# Changing an antibody Fv against a Chryseobacterium HRDC domain-containing protein

A lone tryptophan lay in one helix of the site, which otherwise mixed glutamates, lysines and aliphatic side chains and ran out to the chain's C-terminus. The target was an HRDC domain-containing protein from Chryseobacterium, and the binder was an antibody Fv. All structures and shifts in binding described here were predicted, and none was measured.

Target sequence: MMKIKVLQIRISERFQHPDECLVNDFLDRHEIIQMNAKLIEDETNYWSILIYYKNKSASTVPQKFFVASEKELSEDEKLIFSELRKWRMSKSKDLRLMPFMICHNTHLFSIAKYKPQTAEELLHIKGFNESKIKKYGLEIIEVLQNV

Starting heavy and light chains: VH: QVQLQQSDAELVKPGASVKISCKASGYTFTYVKIHWVKQKPEQGLEWIGYINLENGETKYNEKFKGKATLTADKSSSTAYMQLNSLTSEDSAVYFCKMGAIAYWGQGTTLTVSS VL: DIVMTQSQKFMSTSLGNRVSVTCKASQNIRNHLAWFQQKPGQSPKTLIYSASWQYSGVPDRFTGSGSGTDFTLTINNVQSEDLAEYFCQQWLELPLTFGGGTKLEIK

Numbering runs sequentially along each chain. Each design was made from, and compared with, the best so far, called the working design.

## Light His32 to Asn

Light His32 to Asn, in CDR-L1, ranked better and became the working design. Histidine had hydrogen-bonded to target Gln117 and rested against Gln117 and Thr118. Asparagine kept only the hydrogen bond. A smaller polar group may suit this loop, though the contacts did not explain the gain.

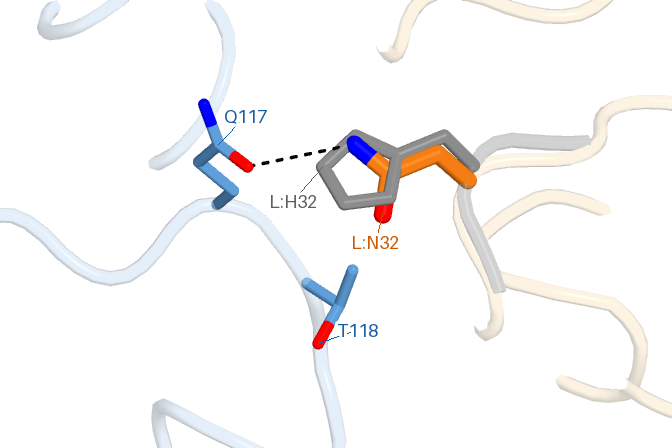
Light His32 to Asn beside target Gln117 and Thr118, with the old side chain gray, the new one orange and target residues blue. Throughout, dashed lines are the polar contacts of just the one model drawn; the discussion ignores those that don't recur across predictions.

## Heavy Lys33 to His

Heavy Lys33 to His, in CDR-H1, ranked far worse and was dropped. Lysine had donated a hydrogen bond to the backbone of target Gln145 and lain against Asn146, which also bonded to its main chain. The variant could not be placed reliably. Histidine, shorter and mostly neutral, probably could not replace the flexible amine.

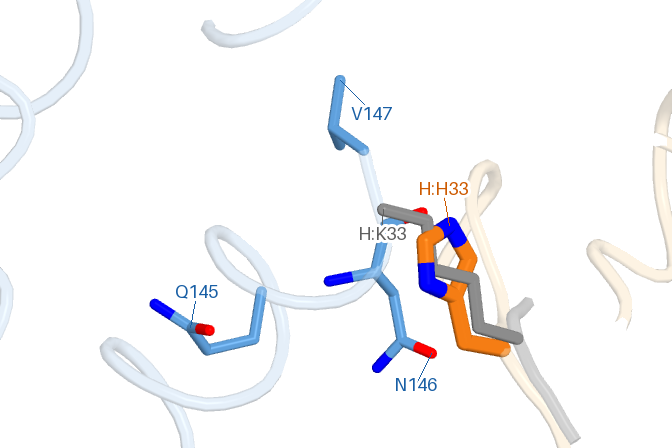
Heavy Lys33 to His, laid onto the earlier pose, with target Gln145, Asn146 and Val147.

## Heavy Tyr31 to Val, light Asn32 to Leu, light Ser50 to Lys

Together, heavy Tyr31 to Val, light Asn32 to Leu and light Ser50 to Lys were predicted to destabilize the complex greatly, and were discarded. Tyr31 had covered target Leu79, Glu83 and Val147, Asn32 had bonded to Gln117, and Ser50 had nestled against Thr118 and Ala119, bonding to the latter's backbone. No trustworthy pose emerged. The lost ring, the lost amide or crowding by lysine could each have contributed.

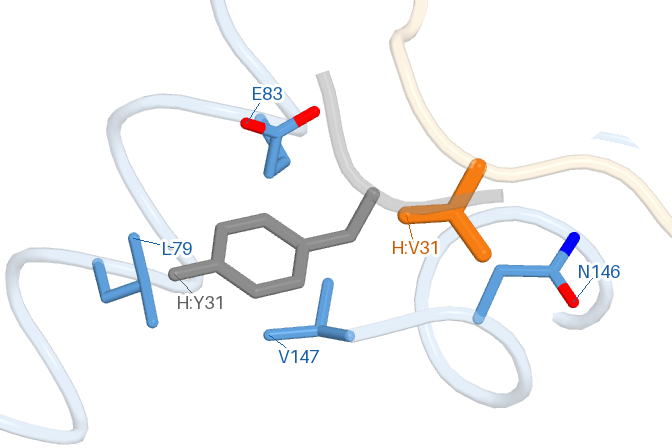
Heavy Tyr31 to Val near target Leu79, Glu83, Asn146 and Val147.

## Heavy Thr28 to Ile, Gly99 to His, Ala102 to Ser

Heavy Thr28 to Ile, Gly99 to His and Ala102 to Ser ranked worse as a set and were not kept. Ile28 touched target Lys86 and Ser90 but lacked threonine's hydrogen bond to the Lys86 backbone. In CDR-H3, His99 leaned on target Gln145, and Ser102 retained the main-chain bond to Glu142. Heavy Ala100 and Ile101 lost packing, and light Asn32 lost its bond. No single change could be blamed.

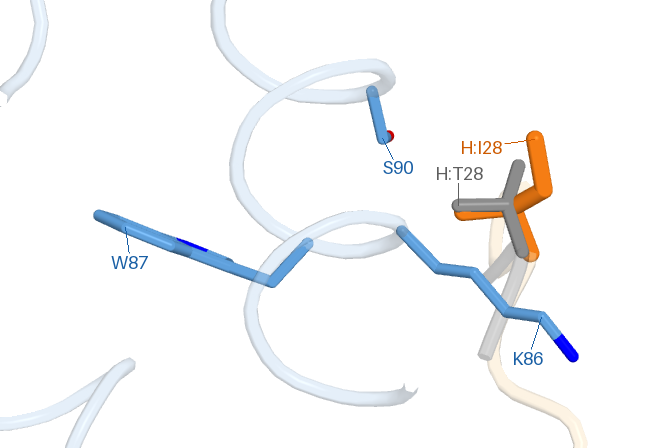
Heavy Thr28 to Ile near target Lys86, Trp87 and Ser90.

## Heavy Phe29 to Gln

Heavy Phe29 to Gln, in CDR-H1, was predicted to stabilize the complex and was carried forward. The ring had lain against target Val143 and Asn146. Glutamine instead hydrogen-bonded to the side chain of Glu83 and the backbones of Glu83 and Trp87. This helix apparently offered more to an amide than to an aromatic ring.

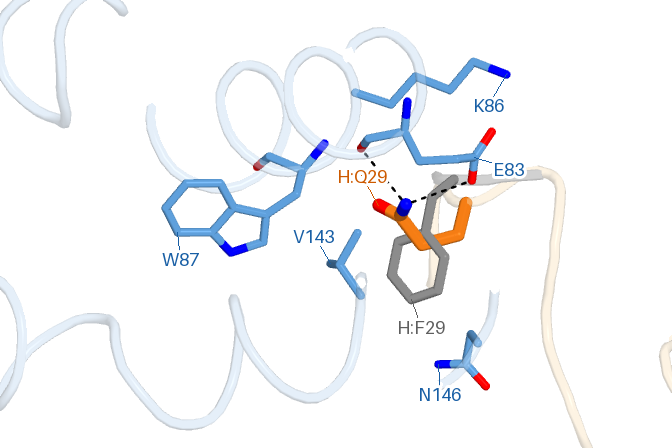
Heavy Phe29 to Gln among target Glu83, Lys86, Trp87, Val143 and Asn146.

## Heavy Tyr31 to Phe, heavy Ala100 to Leu, light Ser52 to Lys

Heavy Tyr31 to Phe, heavy Ala100 to Leu and light Ser52 to Lys left the ranking about level, so the working design stood. Phe31 added contact with target Val147, and Leu100 reached Gln145. In CDR-L2, Lys52 formed a salt bridge with target Glu120 where serine had lacked a steady partner. Heavy Ile101 lost its packing on target Glu142, which may have offset the additions.

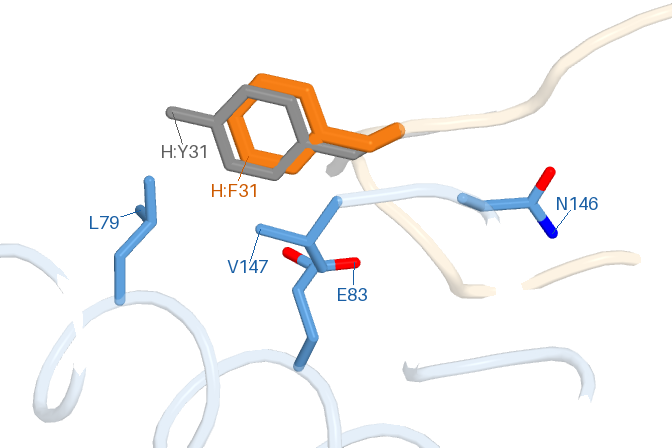
Heavy Tyr31 to Phe near target Leu79, Glu83, Asn146 and Val147.

## Heavy Lys33 to Tyr

Heavy Lys33 to Tyr ranked far worse and was set aside. Lysine's hold on target Gln145 and Asn146 gave way to an uncertain pose. Like histidine, tyrosine put a rigid ring where a slender, charged chain seemed to be needed.

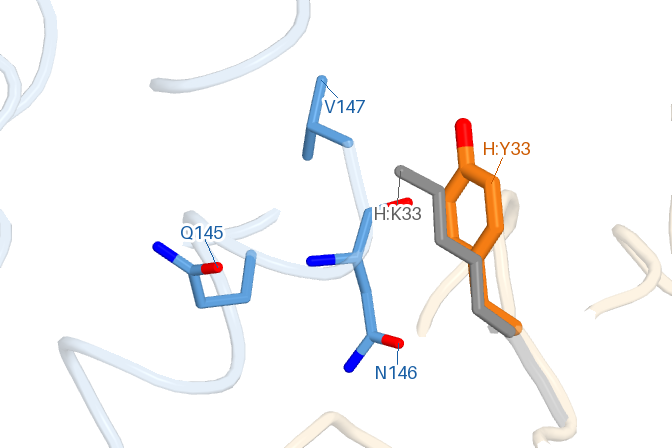
Heavy Lys33 to Tyr, laid onto the earlier pose, with target Gln145, Asn146 and Val147.

## Heavy Tyr31 to Phe

On its own, heavy Tyr31 to Phe ranked about the same and was not adopted. Phenylalanine preserved the packing and main-chain bond with target Glu83 and also touched Leu79. The hydroxyl appeared dispensable.

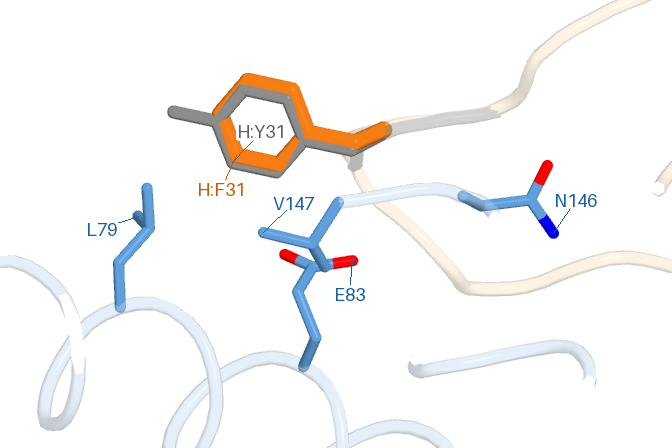
Heavy Tyr31 to Phe with target Leu79, Glu83, Asn146 and Val147.

## Heavy Lys33 to Arg, light Asn32 to Phe, light Trp91 to Asn

Combining heavy Lys33 to Arg, light Asn32 to Phe and light Trp91 to Asn was predicted to destabilize the complex severely, and the working design stayed. Asn32 had by now only grazed target Gln117 and Thr118, while Trp91, in CDR-L3, had bonded to the Gln117 backbone. No dependable pose was found. Arginine kept the charge but may have been too broad for lysine's place beside target Gln145, although the other changes confounded that reading.

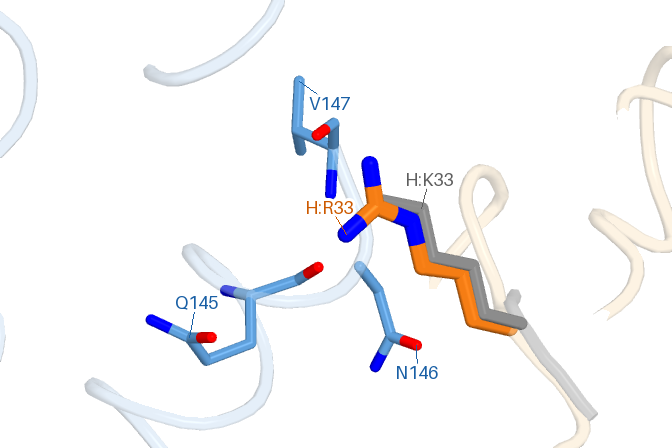
Heavy Lys33 to Arg, laid onto the earlier pose, with target Gln145, Asn146 and Val147.

## Light Asn31 to Ala

Light Asn31 to Ala, in CDR-L1, made little difference to the ranking and was not retained. Asparagine had rested on target Thr118, which alanine merely brushed, and heavy Gln29 gained contact with target Trp87. The Asn31 side chain seemed to contribute little.

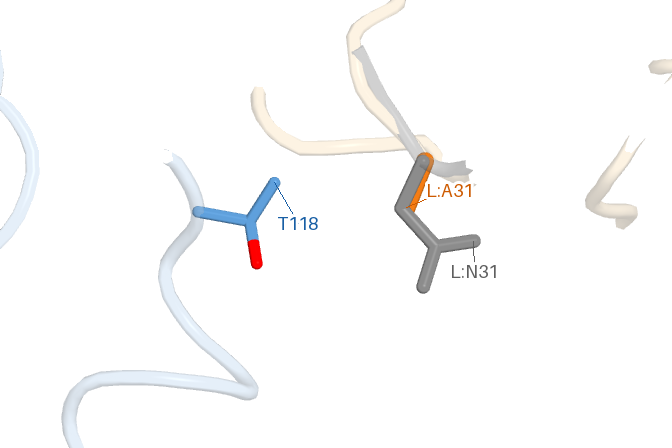
Light Asn31 to Ala beside target Thr118, with the old binder laid onto the new pose.

## Heavy Ala100 to Leu, light Tyr49 to Ser, light Ser52 to Lys

With heavy Ala100 to Leu, light Tyr49 to Ser and light Ser52 to Lys, the design ranked better, and all were kept. Leu100 packed against target Glu142 and Gln145, and Lys52 again paired with Glu120. Framework Tyr49 had bonded to the backbones of target Ile133 and Leu138 and covered Gly137, Leu138 and Ile141. Serine touched only Leu138, which light Trp53 now reached too.

Leu100 and Lys52 had brought no gain earlier alongside heavy Phe31. That suggested the smaller Ser49 let the surfaces settle together, but it was never tested alone.

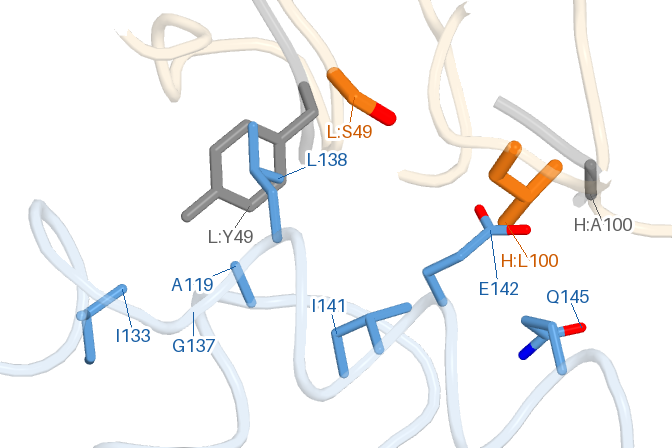
Light Tyr49 to Ser and heavy Ala100 to Leu with target Ala119, Ile133, Gly137, Leu138, Ile141, Glu142 and Gln145.

## Heavy Tyr31 to Phe, light Asn31 to Gly, light Trp91 to Gln

Heavy Tyr31 to Phe, light Asn31 to Gly and light Trp91 to Gln were jointly predicted to stabilize the complex, giving a new working design. Phe31 matched tyrosine's contacts. Gly31 largely let go of target Thr118, and Gln91 only skimmed Gln117, where tryptophan had packed against Gln117, Thr118 and Ile141. Heavy Ile101 now reached target Ile141, while heavy Thr28 left Ser90. Removing light-chain bulk may have helped CDR-H3 seat, but the credit could not be divided.

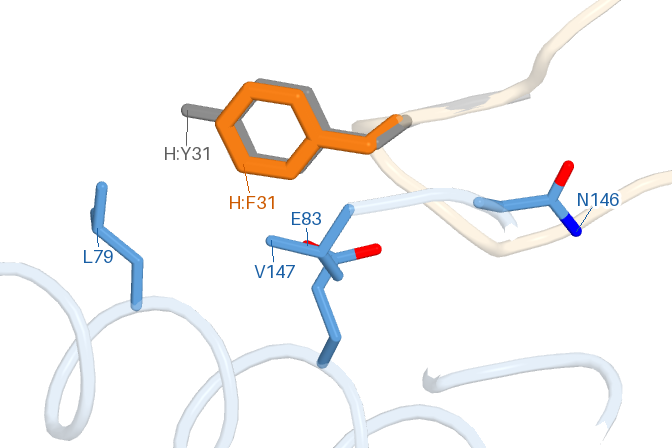
Heavy Tyr31 to Phe beside target Leu79, Glu83, Asn146 and Val147.

## Heavy Gln29 to Phe

Reverting heavy Gln29 to Phe ranked worse, so glutamine stayed. The ring lay against target Trp87 and Val143 but could not supply the hydrogen bonds to Glu83. Heavy Leu100 also lost its main-chain bond to target Glu142. This agreed with the earlier preference for an amide.

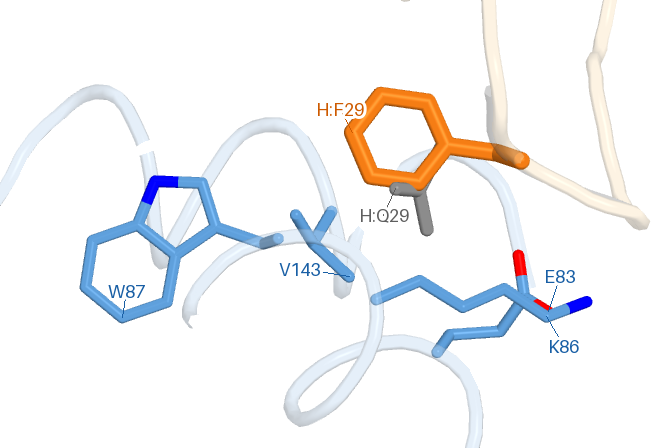
Heavy Gln29 to Phe with target Glu83, Lys86, Trp87 and Val143, the old binder laid onto the new pose.

## Heavy Gly99 to His

Heavy Gly99 to His was predicted to destabilize the complex and was rejected. Glycine had scarcely met the target, whereas histidine packed on Glu142 and bonded to Gln145. Light Tyr55 also gained a bond to target Glu142. However, heavy Leu100 lost target Gln145, and heavy Ile101 lost Leu138 and Ile141. The added bulk probably disturbed more valuable packing.

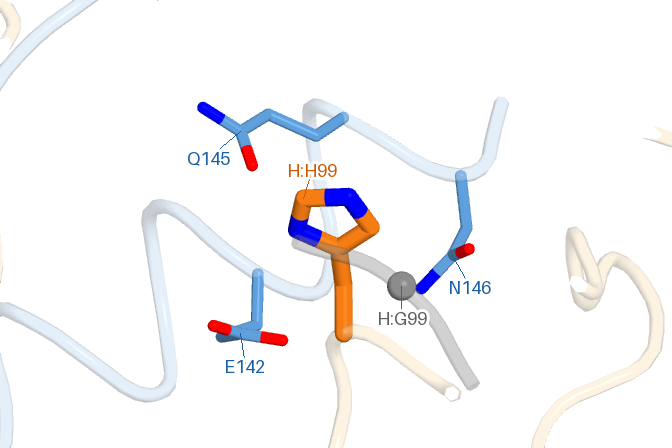
Heavy Gly99 to His near target Glu142, Gln145 and Asn146.

## What the predictions favored

The best design carried heavy Gln29, Phe31 and Leu100 with light Gly31, Asn32, Ser49, Lys52 and Gln91. It ranked far better than the start, and its interface was modelled with confidence.

Final chains: VH: QVQLQQSDAELVKPGASVKISCKASGYTQTFVKIHWVKQKPEQGLEWIGYINLENGETKYNEKFKGKATLTADKSSSTAYMQLNSLTSEDSAVYFCKMGLIAYWGQGTTLTVSS VL: DIVMTQSQKFMSTSLGNRVSVTCKASQNIRGNLAWFQQKPGQSPKTLISSAKWQYSGVPDRFTGSGSGTDFTLTINNVQSEDLAEYFCQQQLELPLTFGGGTKLEIK

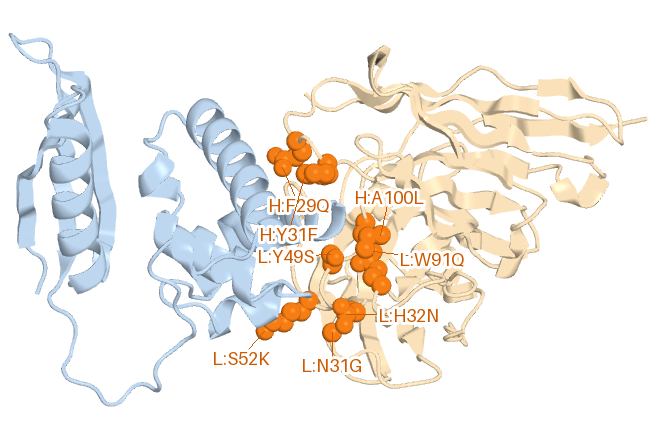
The final complex, with the target pale blue, the binder pale orange and side chains that differ from the start as orange spheres.

In CDR-H1, the predictions favored hydrogen-bonding side chains at target Glu83, supplied by heavy Gln29 and Thr30, with either Tyr or Phe at heavy 31. They favored lysine at heavy 33, against target Gln145 and Asn146, since every design replacing it ranked far worse. In CDR-H3, the main chain of heavy 100 to 102 held target Glu142 while Ile101 covered Leu138 and Ile141.

On the light chain, Asn was preferred to His at 32, facing target Gln117. Small Ser50 lay against target Ala119, and Trp53 spanned the surface from there to Leu138. Smaller residues at light 49 and 91, and Lys52 opposite target Glu120, were supported only in combination.

The changes to avoid were rings at heavy 29, 33 and 99. Extra contacts alone did not ensure better predicted binding, particularly when they cost heavy Ile101 its packing.